Reshaping a minibinder against a replication factor A related protein

An aromatic phenylalanine side chain, set on a strand just after two glycines, is the landmark of this binding site. The target is a replication factor A related protein from Methanobacteriaceae, possibly a single domain of it, and the site consists mostly of strands, rich in arginine and threonine. The binder was an 87-residue miniprotein.

Target sequence: MKPEHRMDTISKLEEGAETPVTGRVMKISSPRTFTTRKGREGKLANVIIADDTGELRAVFWTENIKLLKKFREGDVIRIKDVNIRGGFGGRKEAHLMPRSTVEVLDPLEHHHHHH

Starting binder: EVIIYIDADKPGDVLTEEEWKEIIRKNPIGTFIANDGYSYKFKIDGEHITFERYDNNGEEDEDEDDEPSPLQRQLIYMLFYLMDKLQ

Predicted structure:
């Protein structure tokens, strides 16, 4: 079941899945920094996306920060190659990977009624 | 400073979210000791986190990559999540 690609609901995402996720951008948090042992700086930013079934926290890591320029709050986006993990209280998290991509959809014209 | 023993497969499961919030509020410096043979030292300084991996002998892991491992990512994310909940 998990390998079957279903783009229509956040509520159906399961821990351990590597699947595209789609939702409207509700909030974009400013990047936060961390430092590892070698003094290398890393970054992390949270983006909340939502559909009719729920919300999903998408975690953007250092190599993904450049993708934040492609969208703004209110856009509908599709994120490919995320890793779905369970958070506190069963809340879902989608962790982007270095190879992850983001596509901005035209949600009202494209998704809802475009011929 | 706090020491927390974690399961590398499910590191957040050793405590409830409320317990995690209390511990991190009181302990901005600490160490996760994982059952994967490594220890992970963290330091929270304002909005910044320093996060370092050490082997069982407390020595720097020479093979640590520039990018965090999956477990390191989970732990770093957990710390930022808890920091946000404490604001």

All structures and binding changes described here were computed, and none was observed in an experiment.

At the start, the binder's fourth strand paired with the target's backbone at Thr35. Its second helix lay across the target's Phe34, Leu44 and Trp61, and both its helices touched the target's Phe88. Each design added substitutions to the best binder so far, called the reference, and was compared with it. Substitutions always refer to the binder.

With E17D/Y77A, predicted affinity decreased. In the first helix, the shorter Asp17 kept the salt bridge to the target's Arg91 but lost contact with Phe88. In the second, Tyr77 had reached the target's Leu44, Arg57, Val59, Trp61, Glu93 and His95, whereas alanine only touched Val59 and hydrogen-bonded to Arg57 through its backbone. Either change could have been responsible.

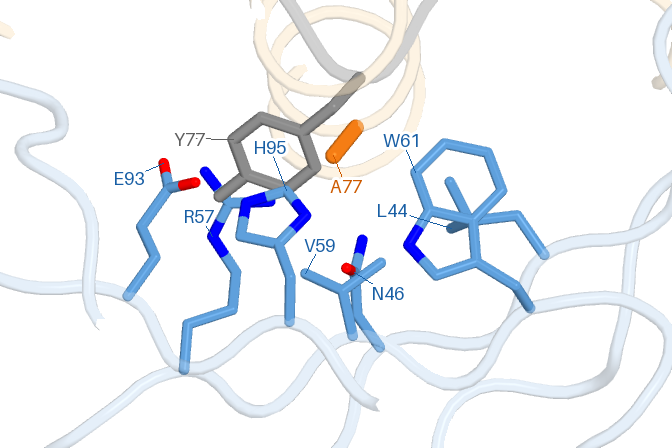
Y77A with the target's Leu44, Arg57, Val59 and Trp61, showing the old side chain in gray, the new in orange and target residues in blue. In every panel, a dashed line is a polar contact in that particular model; the text goes by what most predictions agree on, which may be fewer bonds.

E64R/R73Y scored about level with the reference. On the second helix, Tyr73 lay against the target's Trp61 as arginine had. Arg64, in a loop, brought positive charge near the target's Lys38, and the binder's Asp66 lost its salt bridge to the target's Arg40. These changes were either minor or offset one another.

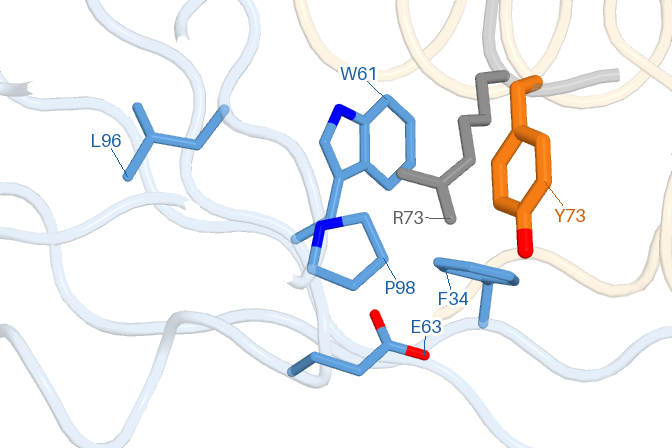
R73Y beside the target's Trp61 and Glu63.

E62S/R73H/L82K gave a predicted loss. His73 still met the target's Trp61, and loop position 62 remained peripheral. Leu82 had rested against the target's Phe88, but lysine made no lasting contact, and the binder's Glu17 and Trp20 also left that ring. Putting a charge into this nonpolar cluster plausibly loosened it.

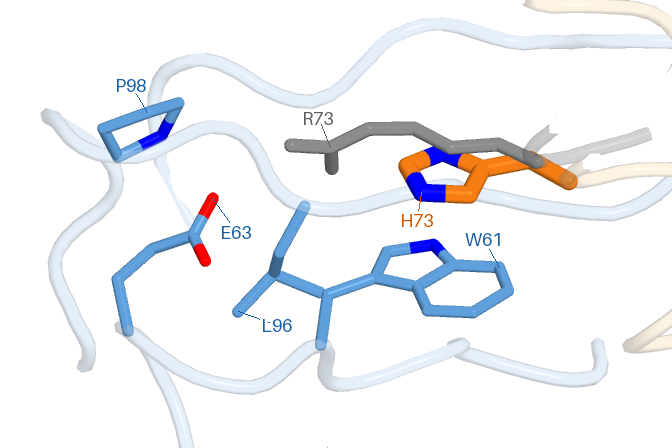
R73H with the target's Trp61 and Glu63.

The modelled interaction got weaker with E52Q/I76L. On the fourth strand, Glu52 had lain along the target's Arg37, which neutral glutamine only grazed. On the second helix, leucine kept Ile76's contact with the target's Phe34 but lost Trp61. Reduced charge attraction and altered branching are both possible causes.

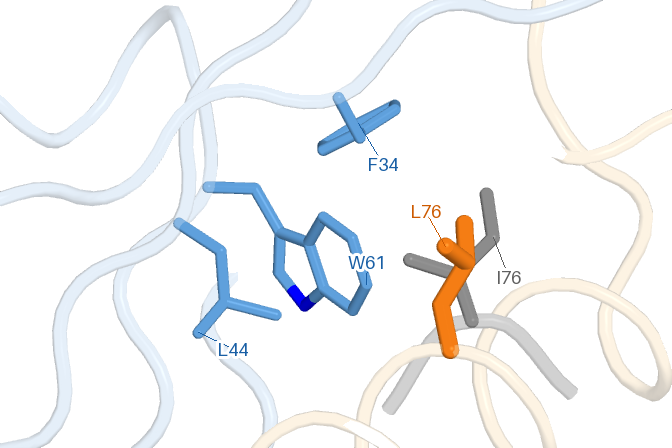
I76L among the target's Phe34, Leu44 and Trp61.

Predicted affinity fell for R73M/Q74E. Met73 preserved the contact with the target's Trp61, but Glu74 lost glutamine's hydrogen bond to the target's Arg85 and formed no salt bridge in its place. The binder's Asp66 also let go of the target's Arg40. An opposite charge nearby does not guarantee an ion pair.

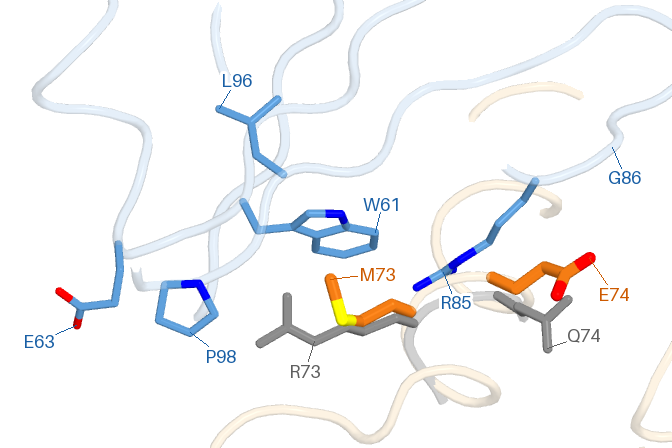
R73M/Q74E with the target's Trp61, Glu63 and Arg85.

F80I/Q87M brought a large predicted loss. Phe80, on the second helix, had fitted against the target's Arg32, Phe34 and Leu44, and isoleucine no longer reached Phe34. Met87, at the binder's end, merely brushed the target's Arg32. The missing contact between aromatic rings is the likelier explanation, though it was not tested alone.

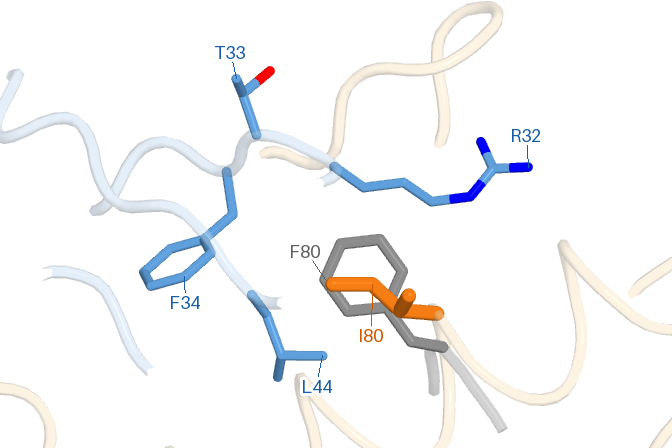
F80I with the target's Arg32, Phe34 and Leu44.

F51H/Y81V scored below the reference. His51 maintained the strand's backbone hydrogen bond to the target's Thr35. Val81, on the second helix, still touched the target's Phe88 but lacked the hydroxyl with which tyrosine had bonded to Arg91. Losing that bond may have mattered, as may the added polarity at position 51.

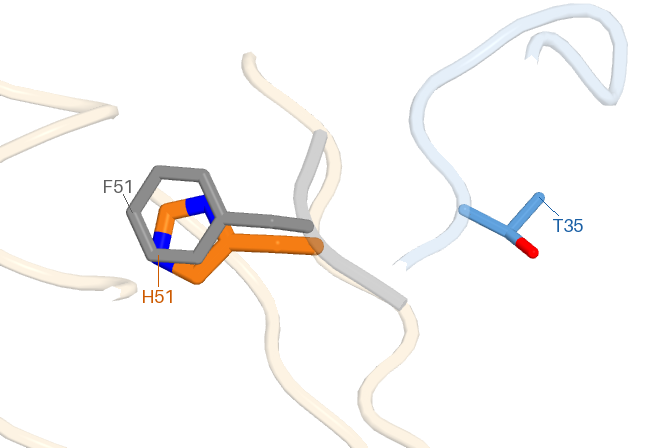
F51H beside the target's Thr35.

With R73W/Y81H, predicted affinity dropped sharply. The binder could not be placed reliably, so the new contacts are unknown. The original Arg73 had met the target's Trp61, while Tyr81 had linked the target's Phe88 and Arg91. Tryptophan's bulk or histidine's shorter reach might have upset the fit.

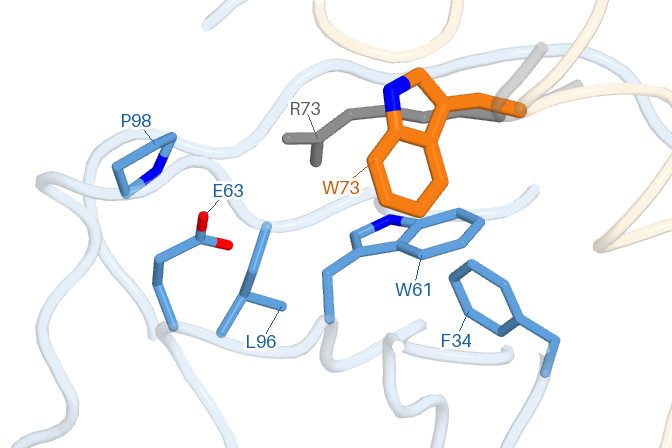
R73W with the target's Phe34, Trp61 and Glu63.

Q74F/I76L lowered predicted affinity. Phe74 traded the hydrogen bond to the target's Arg85 for contact with Gly87 and Phe88. This time Leu76 retained both the target's Phe34 and Trp61. As with Q74E, a predicted loss accompanied the missing Arg85 bond, suggesting that it was useful, although leucine's shape may also have contributed.

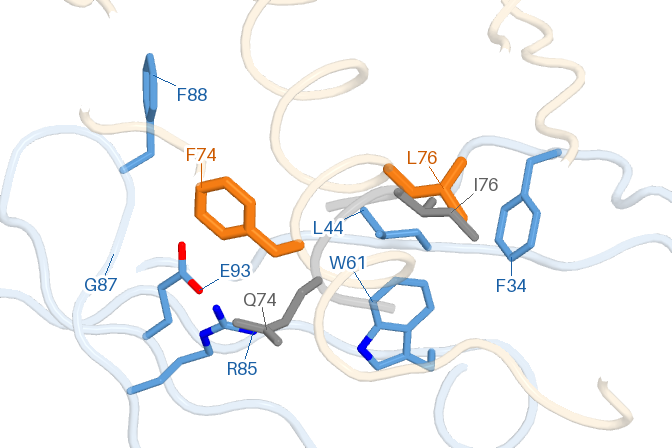
Q74F/I76L with the target's Phe34, Trp61, Arg85 and Phe88.

For F51P/D66E the modelled interaction was far weaker, and the arrangement of the complex was uncertain. Proline lacks a backbone amide hydrogen and fits poorly in strands, so it probably disrupted pairing with the target's Thr35. Glu66 kept the charge of the loop aspartate that had paired with the target's Arg40, making it the milder change chemically.

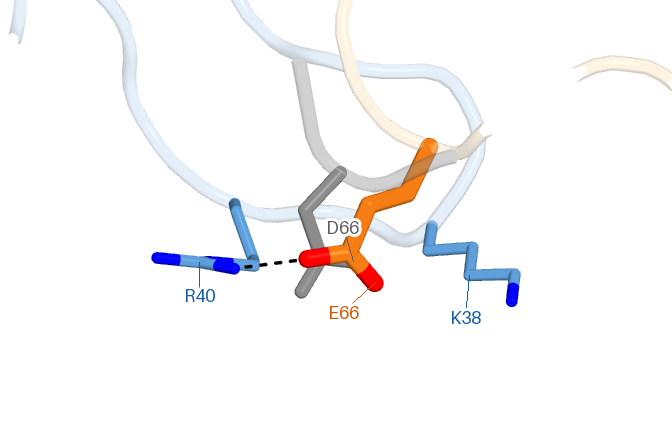
D66E near the target's Lys38 and Arg40.

I49Y/F80L scored far below the reference and yielded no trustworthy structure. Ile49 had made a backbone hydrogen bond to the target's Thr35, and a larger side chain could have crowded that strand. Leu80, like isoleucine earlier, removed the ring that had met the target's Phe34. Both explanations remain conjectures.

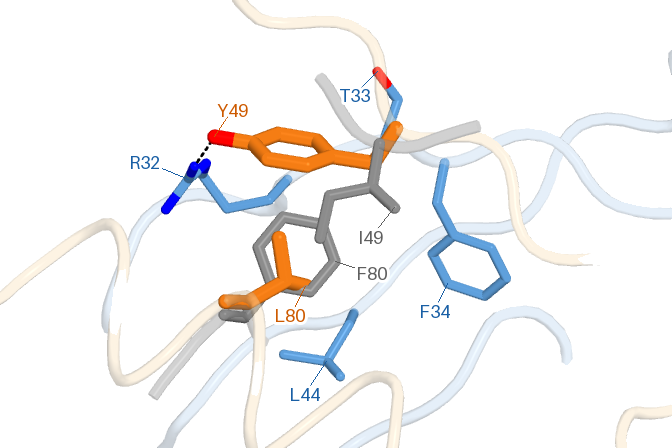
I49Y/F80L with the target's Arg32, Thr33, Phe34 and Leu44.

Predicted affinity decreased with E17N/E64A/F80Y. Asn17 lost the salt bridge to the target's Arg91 and scarcely reached Phe88, while Ala64 gave up only marginal contacts. Tyr80 stayed against the target's Arg32 and Phe34 and bonded to the backbone of Thr33, but left Leu44. The binder's His48 lost its own bond to the target's Thr33, so the new hydroxyl may simply have displaced an existing partner.

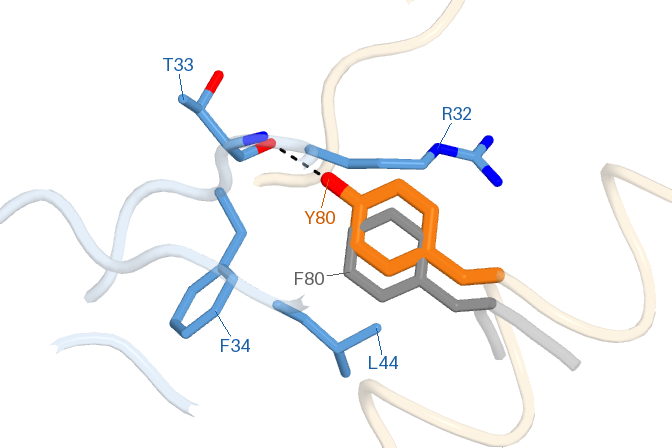
F80Y with the target's Arg32, Thr33, Phe34 and Leu44.

G12Y/E62H increased predicted affinity. Gly12, in a loop, had hardly reached the target's Phe88. Tyrosine covered the target's Gly86, Gly87 and Phe88 and hydrogen-bonded to Glu15. Glycines leave the backbone exposed, offering a surface on which a ring can lie. His62 made no persistent contact, so Tyr12 was the more likely source of the gain. This design became the reference.

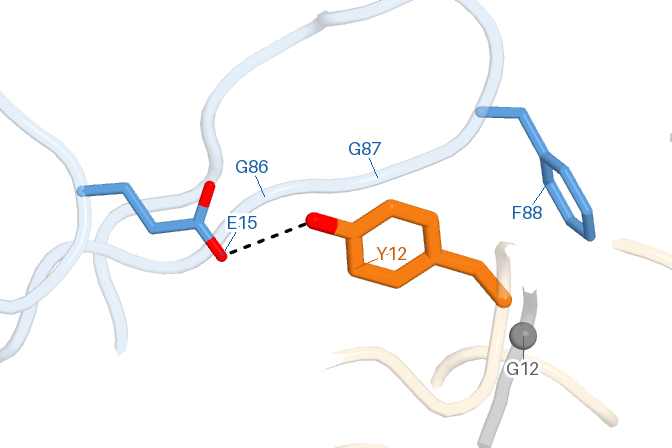
G12Y with the target's Glu15, Gly86, Gly87 and Phe88.

E17Q/Y77N produced a predicted loss against the new reference. Gln17 still touched the target's Phe88 but, being neutral, could not form the salt bridge to Arg91. Asn77 exchanged tyrosine's broad contacts and its bond to the target's Arg57 for hydrogen bonds to Asn46 and Glu93. The new bonds apparently did not make up for what was lost.

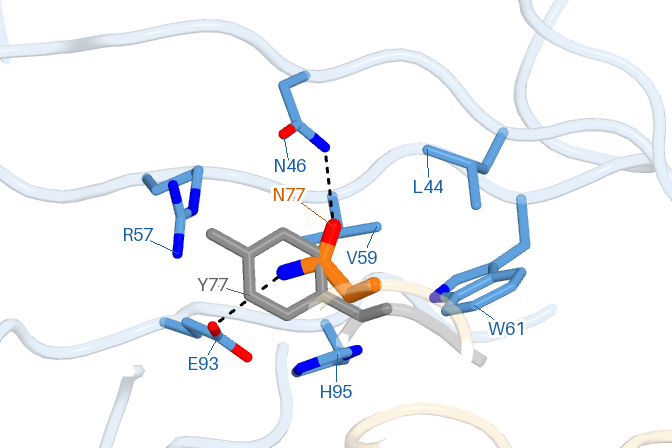
Y77N with the target's Asn46, Arg57 and Glu93.

Predicted affinity rose with I6V/W20Y/T50N. Position 6, on the first strand, stayed clear of the target. On the first helix, Tyr20 met the target's Phe88 as tryptophan had, and Asn50 remained at the fringe of the target's Thr35. Elsewhere, the binder's His48 settled against that threonine and its Tyr77 bonded to the target's Glu93. The contacts do not clearly explain the gain. All three substitutions were carried forward.

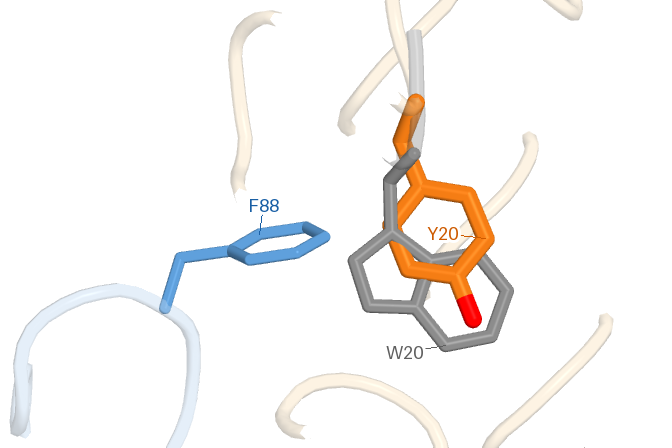
W20Y beside the target's Phe88.

F51L/Y77A scored above the reference. Leu51 preserved the backbone bond to the target's Thr35. Ala77 surrendered most of tyrosine's contacts but still touched the target's Trp61 and bonded to Arg57 through its backbone. The binder's Glu47, Asp66 and Pro68 gained contacts with the target's Arg32, Arg37 and Thr36 respectively, perhaps because smaller side chains let the binder settle differently. Y77A had earlier been part of a predicted loss, but alongside E17D and in another background, so its own effect remains unresolved. This design became the reference.

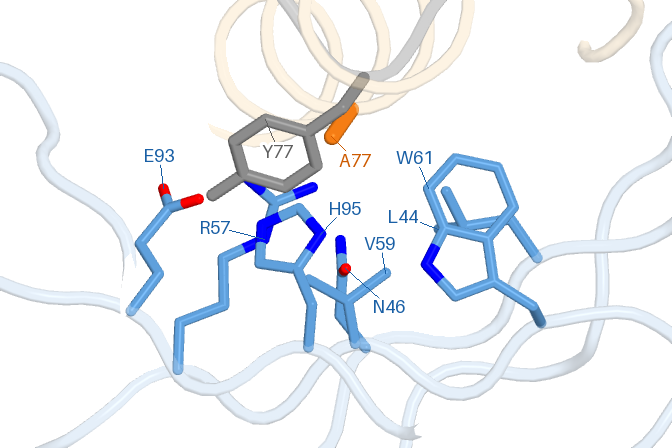
Y77A with the target's Arg57, Trp61 and Glu93.

Y12F/A77S left predicted affinity essentially unchanged. Phe12 covered the target's Gly86, Gly87 and Phe88 without the hydrogen bond to Glu15, while Ser77 added a bond to the target's Arg57. The binder's Lys10 and His62 also engaged the target's Glu15 and Arg37 respectively. The ring at position 12 may matter more than its hydroxyl, although the new bonds could have masked a cost. The reference was retained.

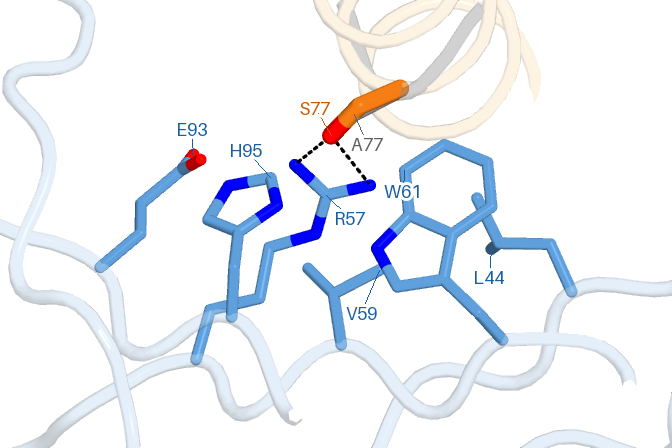
A77S with the target's Arg57 and Trp61.

The best design overall carried I6V/G12Y/W20Y/T50N/F51L/E62H/Y77A. Its predicted affinity was far above that of the starting binder, and its interface was modelled with confidence.

Final binder: EVIIYVDADKPYDVLTEEEYKEIIRKNPIGTFIANDGYSYKFKIDGEHINLERYDNNGEEDHDEDDEPSPLQRQLIAMLFYLMDKLQ

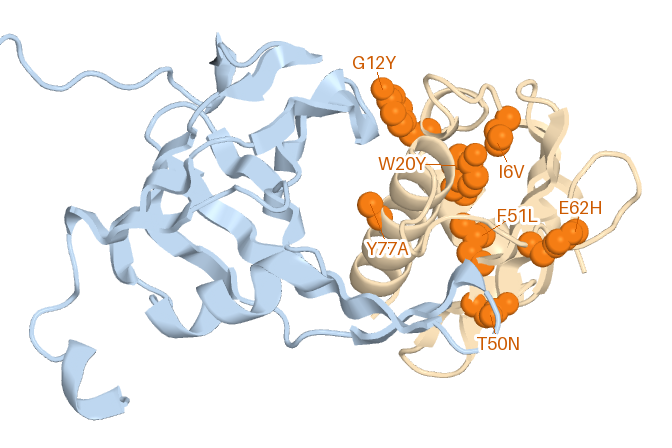
The final complex, with the target in pale blue, the binder in pale orange and side chains that differ from the start as orange spheres.

The predictions favor a binder that surrounds the target's Phe88, with an aromatic ring at position 12, another at 20, and nonpolar Met78 and Leu82. They also favor keeping the binder's Glu17 and Tyr81, each of which touched that ring while bonding to the target's Arg91. Along the target's Thr33 to Thr35, they favor an intact partner strand, with His48 supplying side-chain hydrogen bonds and positions 49 and 51 pairing through the backbone.

On the second helix, the preferred residues were Phe80 against the target's Arg32, Phe34 and Leu44, and Ile76 against its Phe34 and Trp61. Position 77 accommodated alanine or serine in the later designs. Acidic residues at binder positions 47, 66 and 84 complemented the target's arginines.

The predictions argue against proline in the pairing strand, lysine at 82, neutralizing Glu17, and replacing Gln74, Ile76, Phe80 or Tyr81 with the residues tried. Because every design combined substitutions, these preferences are inferences about individual positions.